# Substitutions in an antibody Fv designed against toxin YoeB

The target was toxin YoeB from Epilithonimonas.

Target sequence: MARRRKLNWQFEAQQDRKEIFQYWNKKNKSKEYSKRLNQLFRRKTEALKDFPYNGHTTNLENVRVLVIEKYLIVYEIFEQEVLISRIWDGRRNPEILKLK

Starting Fv, with heavy (HC) and light (LC) chains each numbered sequentially: VH: EVQLLESGGGLVQPGGSLRLSCAASGFTFKNYYMSWVRQAPGKGLEWVSSITAFLGRTYYADSVKGRFTISRDNSKNTLYLQMNSLRAEDTAVYYCARTTRGGDKTAENLEVWGQGTTVTVSS VL: QAVLTQPASLSASPGASASLTCTLRSGFNVGDYYIYWYQQKPGSPPQYLLRYNSDSDKQQGSGVPSRFSGSKDASANAGILLISGLQSEDEADYYCMIFHSRRHVFGGGTKLTVL

Computed backbone of the complex, before any changes:
């Protein structure tokens, strides 16, 4: 087994993603943006299996952030896995992450 | 100097409750995952529960799930373990441990341990 | 079925070496895990000794003498703690640990006696 980590989407992140997609589907009366956003989320987070330390650092030692569109994908790094923990609207809550 | 100090142990009857505390100093408590580990008399180490730093997500050994609750108060640098429905097999020394290592490392090591507090569940 | 198995006891002479094993259950591959080692003396809390994944990815605990070292035996599916130049103060209980599925999993411990 290589050192490549597994990627696991936590319940809270799954709920965040669902709410984001429901918002855009309703606002746009179309699923086109949420489908494109989902593909982008998947591609960028899959890369964390190989490059877990590429995200922005935070004040939390094993917690990093990917910036994707206006969203902050908060993830936690463990020995064998990367947990996708939250998807945060970056315009609303930059302080809660304390990136540094 | 990093320090962890447990308190709140004692003698309790089966079915009773206790709350353990772990006072932390010498590090930025809110940035670290924390754990409780116990050791029954003459027995080995058994992980009990952990709590994460970011989401406060909690994990429990099957033996305590539903009876014990781990929590933290970052403003007081204190970790807690609320123990309900205590049984004789919960008798042990309970250790507080810091599980997140700083910097660019992953956080799986129980690197810093307290001195422990003794819980005895007996009629 | 225990995930980690350690022999209950081991004896060795002062100045000799002791090799403490931590065997992973079938279904776990030792190559996939960091193996953490802890020492515990009577009446004291456990103390972190070291972790081992590979010769290029290992860490000695603060103040832990270099005569303590880690390795893996892939054919035995085991982590190994080697203590060379045994001293009487090395008499203690030794625990291995892995982190699996967000849980800390301990072995049953080995009591090392230095005769």
């Amino acid at each position: 087994m290589a050192r490549r980590r597994k990627l696991n989407w936590q319940f809270e992140a799954q709920q965040d993603r669902k709410e984001i997609f429901q918002y855009w589907n309703k606002k746009n009366k179309s699923k086109e943006y949420s489908k494109r956003l989902n593909q982008l989320f998947r591609r960028k987070t899959e890369a964390l299996k190989d490059f877990p330390y590429n995200g922005h650092t935070t004040n939390l030692e094993n917690v990093r952030v990917l910036v994707i569109e206006k969203y902050l994908i908060v993830y936690e790094i463990f020995e064998q896995e990367v947990l996708i923990s939250r998807i945060w609207d970056g315009r609303r809550n930059p302080e809660i992450l304390k990136l540094k | 100097e990093v320090q962890l100090l447990e308190s709140g142990g004692g003698l309790v009857q089966p079915g009773g409750s206790l709350r353990l505390s772990c006072a932390a100093s010498g590090f930025t408590f809110k940035n670290y995952y924390m754990s409780w580990v116990r050791q029954a008399p003459g027995k080995g180490l058994e992980w009990v529960s952990s709590i994460t730093a970011f989401l406060g997500r909690t994990y429990y050994a099957d033996s305590v799930k539903g009876r014990f609750t781990i929590s933290r108060d970052n403003s007081k640098n204190t970790l807690y373990l609320q123990m309900n429905s205590l049984r004789a097999e919960d008798t042990a020394v309970y250790y507080c441990a810091r599980t997140t290592r700083g910097g660019d490392k992953t956080a799986e090591n129980l690197e810093v341990w307290g001195q422990g507090t003794t819980v005895t569940v007996s009629s | 079925q225990a995930v980690l198995t350690q022999p209950a006891s081991l004896s060795a002479s002062p100045g000799a070496s002791a090799s403490l094993t931590c065997t992973l259950r079938s279904g776990f591959n030792v190559g996939d895990y960091y193996i953490y080692w802890y020492q515990q003396k009577p009446g004291s809390p456990p103390q972190y000794l070291l972790r081992y994944n590979s010769d290029s990815d290992k860490q000695q605990g603060s103040g832990v003498p270099s005569r303590f070292s880690g390795s893996k035996d892939a054919s035995a599916n085991a982590g190994i703690l080697l203590i060379s130049g045994l001293q009487s103060e090395d008499e203690a209980d030794y625990y291995c640990m892995i982190f699996h599925s967000r849980r800390h999993v301990f072995g049953g411990g080995t009591k090392l006696t230095v005769l």

All structures and outcomes were computed by prediction, and none was measured in an assay.

1. HC E108Y was compared with the starting design for predicted binding, and the advantage went to the mutant. In CDR-H3, the glutamate had lain against target F78 and E79, hydrogen-bonding to the E79 backbone but bringing like charges together. Tyrosine kept the packing and hydrogen-bonded to target N62 and the I77 backbone, while HC Y33 lost its bonds to target N62 and E76. Relief of charge repulsion probably contributed, and the substitution was carried forward.

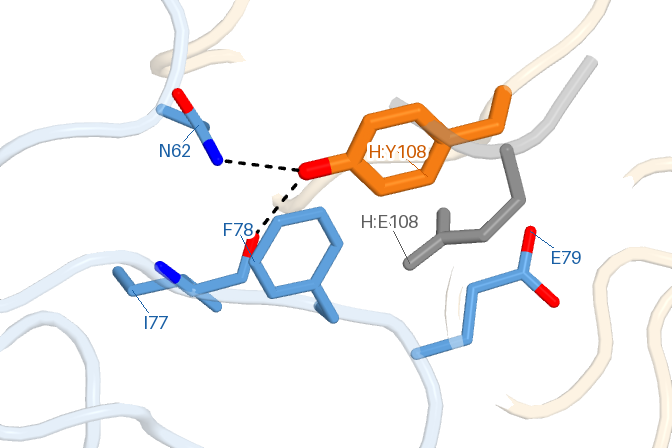
HC E108Y, with the old side chain in gray, the new one in orange and target N62, I77, F78 and E79 in blue. These views use one predicted model apiece and draw its polar contacts as dashes; the text follows the consensus of the predictions, so the two can differ.

2. The HC Y32I mutant, built from the best design so far, was predicted to be the stronger binder. Neither residue at this CDR-H1 position made steady contact with the target, and HC L55 lost its packing against target R86. The contacts did not explain the gain. The substitution was retained.

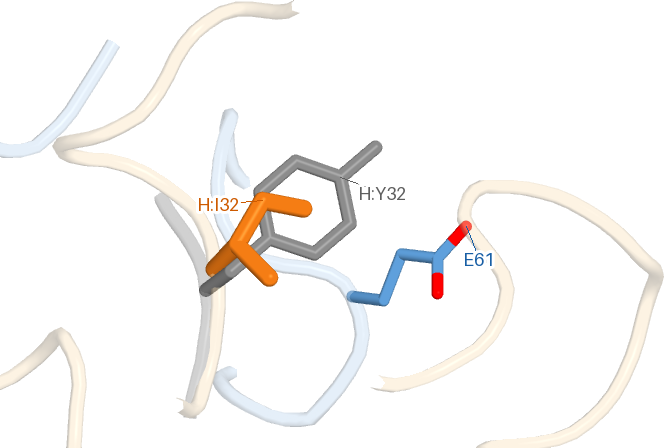
HC Y32I, shown with target E61.

3. HC R57H was computed to be unfavorable for binding. The CDR-H2 arginine had formed salt bridges with target E12 and E76, hydrogen-bonded to S85 and rested against Q10. Of these, the shorter, largely neutral histidine reached only Q10, to which it hydrogen-bonded. Extra packing by HC F54 and L55 apparently could not replace the charge pairing, and arginine was kept.

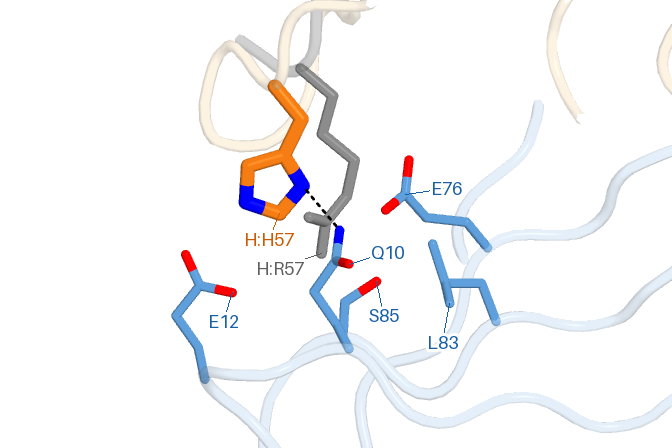
HC R57H, shown with target Q10, E12, E76, L83 and S85.

4. When HC R57T was assessed, it was predicted to bind far less strongly than the best design so far. Threonine lost the links to target E12, E76 and S85 and only grazed Q10. Its lack of even histidine's hydrogen bond may explain the larger penalty. The mutant was set aside.

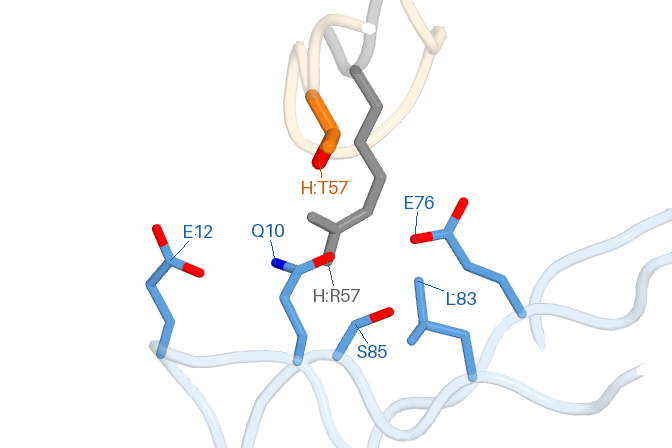
HC R57T, shown with target Q10, E12, E76, L83 and S85.

5. For modelled binding, LC N29Q was neutral. Neither amide at this CDR-L1 position engaged the target steadily, so the added length presumably had little to act on. Asparagine was kept.

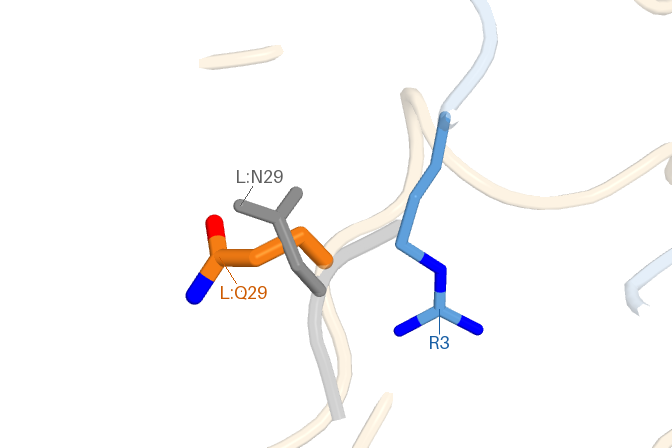
LC N29Q, shown with target R3.

6. Predicted affinity for the HC K30S/Y108F mutant went up. In CDR-H1, HC S30 gave up the lysine's marginal contact with target L60. Lacking a hydroxyl, HC F108 lost the hydrogen bonds to target N62 and I77 but packed against N62, F78 and E79, and HC L55 returned to target R86. The hydroxyl thus appeared dispensable, although neither substitution could be credited alone. Both were carried forward.

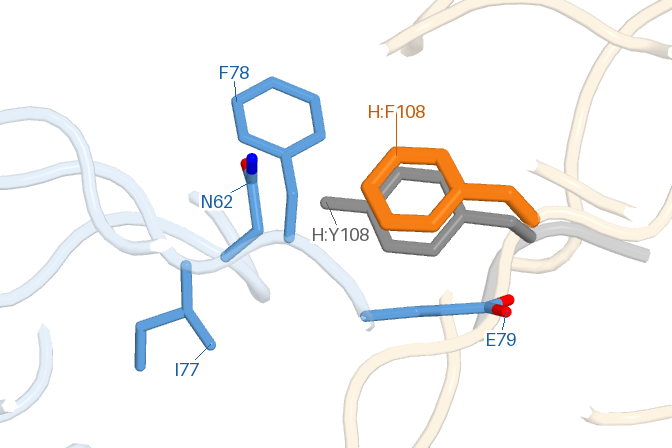
HC Y108F, shown with target N62, I77, F78 and E79.

7. Between LC F99Y/R102K and the best design so far, the predicted advantage lay with the latter. In CDR-L3, LC Y99 still lay against target F78 and E79 and added a backbone hydrogen bond to Q80, while LC D32 lost its own bond to that residue. LC K102 preserved the salt bridge with target E81 and the packing against L83 but no longer reached F78. Arginine's broad, flat end may suit that surface better, but the substitutions were not tested separately. Neither was kept.

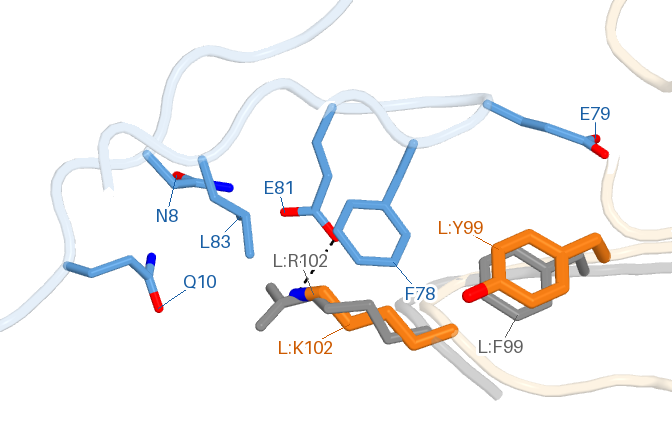
LC F99Y/R102K, shown with target N8, Q10, F78, E79, E81 and L83.

8. The HC N109G mutant was built next and was modelled as the stronger binder. The CDR-H3 asparagine had made no steady target contact, and glycine only brushed target E79. Elsewhere, HC F108 exchanged packing against target E79 for a backbone hydrogen bond, HC Y33 met target F78, and LC F99 gained a backbone hydrogen bond to target Q80. Contacts from HC N31 to target N59 and from HC F54 to target R86 were lost. Glycine's backbone freedom may have let the loop settle more favorably, and it was retained.

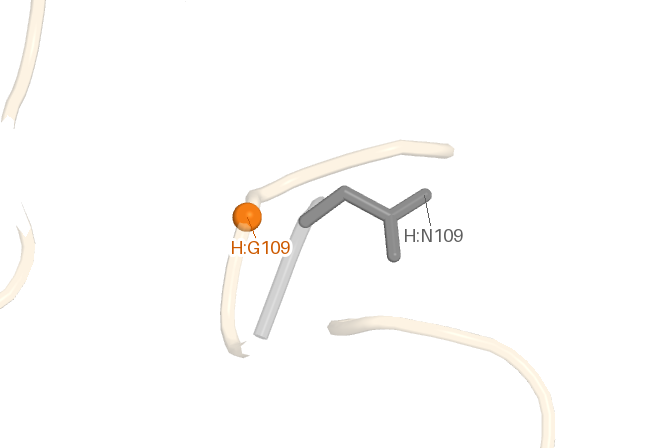
HC N109G, with no target residue close enough to be drawn.

9. HC N31Q was neutral for predicted binding. Both side chains rested against target L60 from CDR-H1, and the longer amide found no new partner. It was not adopted.

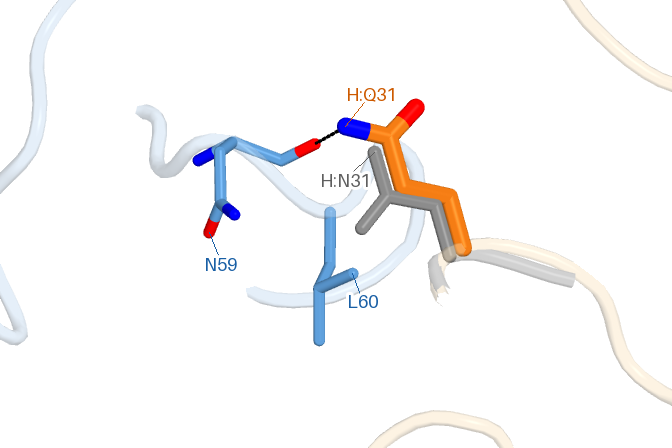
HC N31Q, shown with target N59 and L60.

10. The HC K105H mutant was computed to bind about as strongly as the best design so far. The CDR-H3 lysine had packed against target Y53 and E61, with its positive charge near that of R64. Histidine kept only a faint contact with target Y53, so lost packing and reduced repulsion may have cancelled. Lysine was kept.

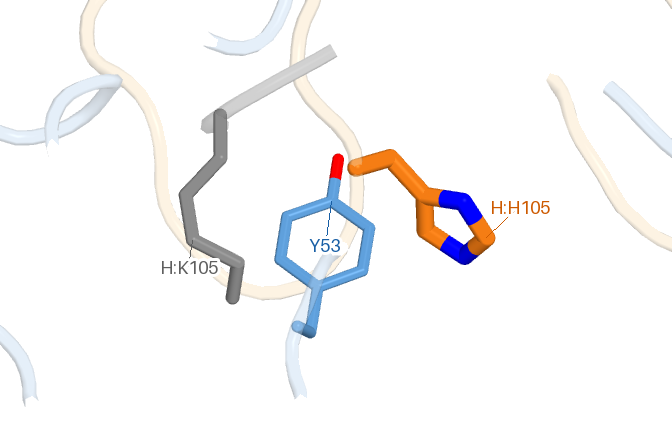
HC K105H, shown with target Y53 and with the old binder laid onto the new pose.

11. As far as predicted binding went, HC K105H with LC S101Y was neutral. Histidine again only skimmed target Y53. In CDR-L3, tyrosine turned serine's slight contacts with target Q80 and E81 into packing and added a backbone hydrogen bond to Q80, while HC F54 regained target R86. Since HC K105H alone had also tied, these added contacts brought no evident benefit. Neither substitution was retained.

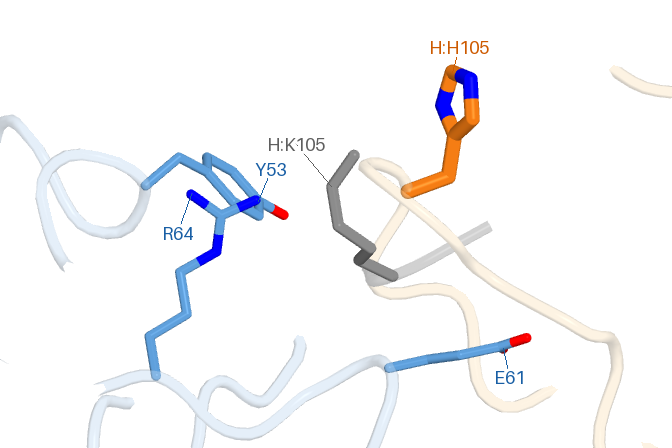
HC K105H, shown with target Y53, E61 and R64.

12. Predicted affinity for HC K105Q stayed about the same. Glutamine removed the like charge near target R64 but gave up the packing against Y53 and E61, leaving only a light touch on Y53. This suggested the same trade as with histidine, and lysine remained.

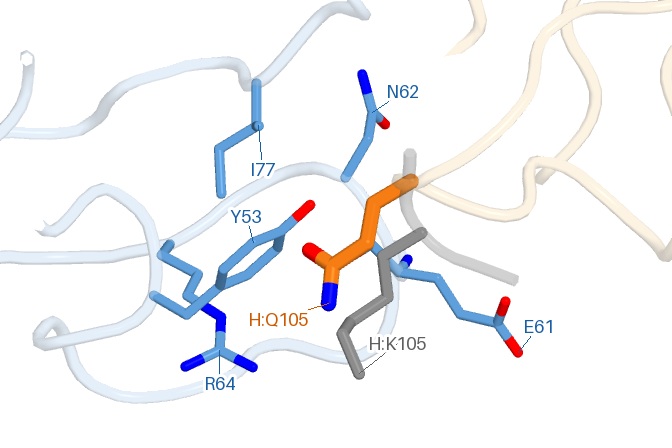
HC K105Q, shown with target Y53, E61, N62, R64 and I77.

13. HC R57N was set against the best design so far, which held the advantage in predicted binding. Like histidine, asparagine hydrogen-bonded to target Q10 but lost E12, E76 and S85. HC A53 and F54 also lost contact with target L60 and L99, respectively. Polarity alone seemed insufficient at this acidic patch, and arginine stayed.

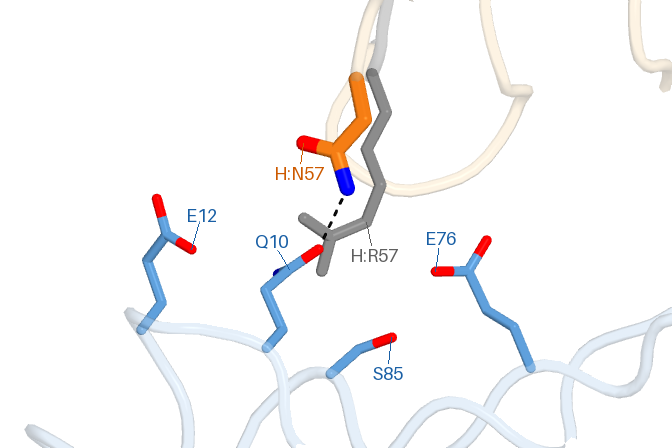
HC R57N, shown with target Q10, E12, E76 and S85.

14. The HC G103Q mutant, built from the best design so far, was predicted to be neither stronger nor weaker as a binder. The CDR-H3 glycine had grazed target E61, and glutamine added only a similarly faint contact with T58. The side chain apparently found no firm partner and was not adopted.

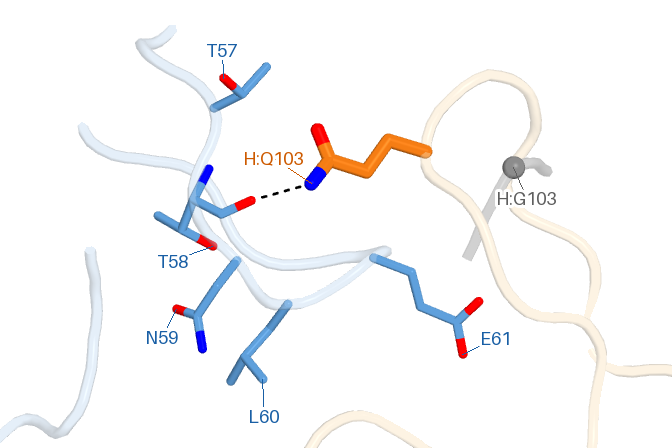
HC G103Q, shown with target T57, T58, N59, L60 and E61 and with the old binder laid onto the new pose.

15. LC D32W was neutral for computed binding. The CDR-L1 aspartate had both packed against target R3 and formed a salt bridge with it, whereas tryptophan kept only the packing. An aromatic ring against arginine may have offset the lost charge pair, or the contact may have mattered little. Aspartate was kept.

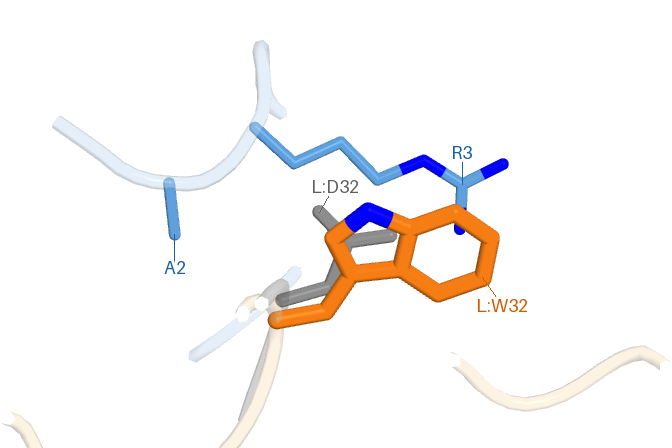
LC D32W, shown with target A2 and R3.

The best design overall was mutant 8, which carried HC K30S/Y32I/E108F/N109G and an unchanged LC. It was predicted to bind far better than the starting design, and its interface was modelled with confidence.

Final sequence: VH: EVQLLESGGGLVQPGGSLRLSCAASGFTFSNIYMSWVRQAPGKGLEWVSSITAFLGRTYYADSVKGRFTISRDNSKNTLYLQMNSLRAEDTAVYYCARTTRGGDKTAFGLEVWGQGTTVTVSS VL: QAVLTQPASLSASPGASASLTCTLRSGFNVGDYYIYWYQQKPGSPPQYLLRYNSDSDKQQGSGVPSRFSGSKDASANAGILLISGLQSEDEADYYCMIFHSRRHVFGGGTKLTVL

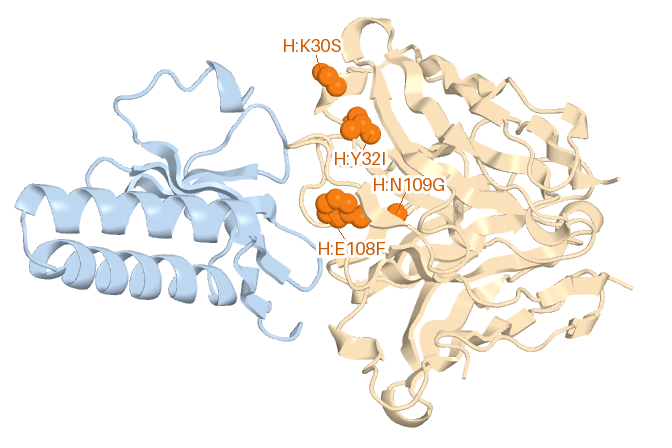
The final complex, with the target in pale blue, the binder in pale orange and side chains that differ from the start as orange spheres.

The predictions most clearly favored a long, positively charged side chain at HC 57, where arginine paired with target E12 and E76. Around target F78 and E79, they favored an uncharged aromatic residue at HC 108 followed by glycine at HC 109, with LC F99 and R102 kept together. HC F54 covered the patch around target L60, V63 and V74, and HC Y33 and LC Y33, Y34 and Y36 lined target F78 to Q80, although none of these binder residues was varied.

The predictions argued against shorter, neutral residues at HC 57, an acidic residue at HC 108 and the LC F99Y/R102K pair. The substitutions tried at HC 31, 103 and 105 and at LC 29, 32 and 101 were tolerated but brought no predicted gain, even where they added contacts.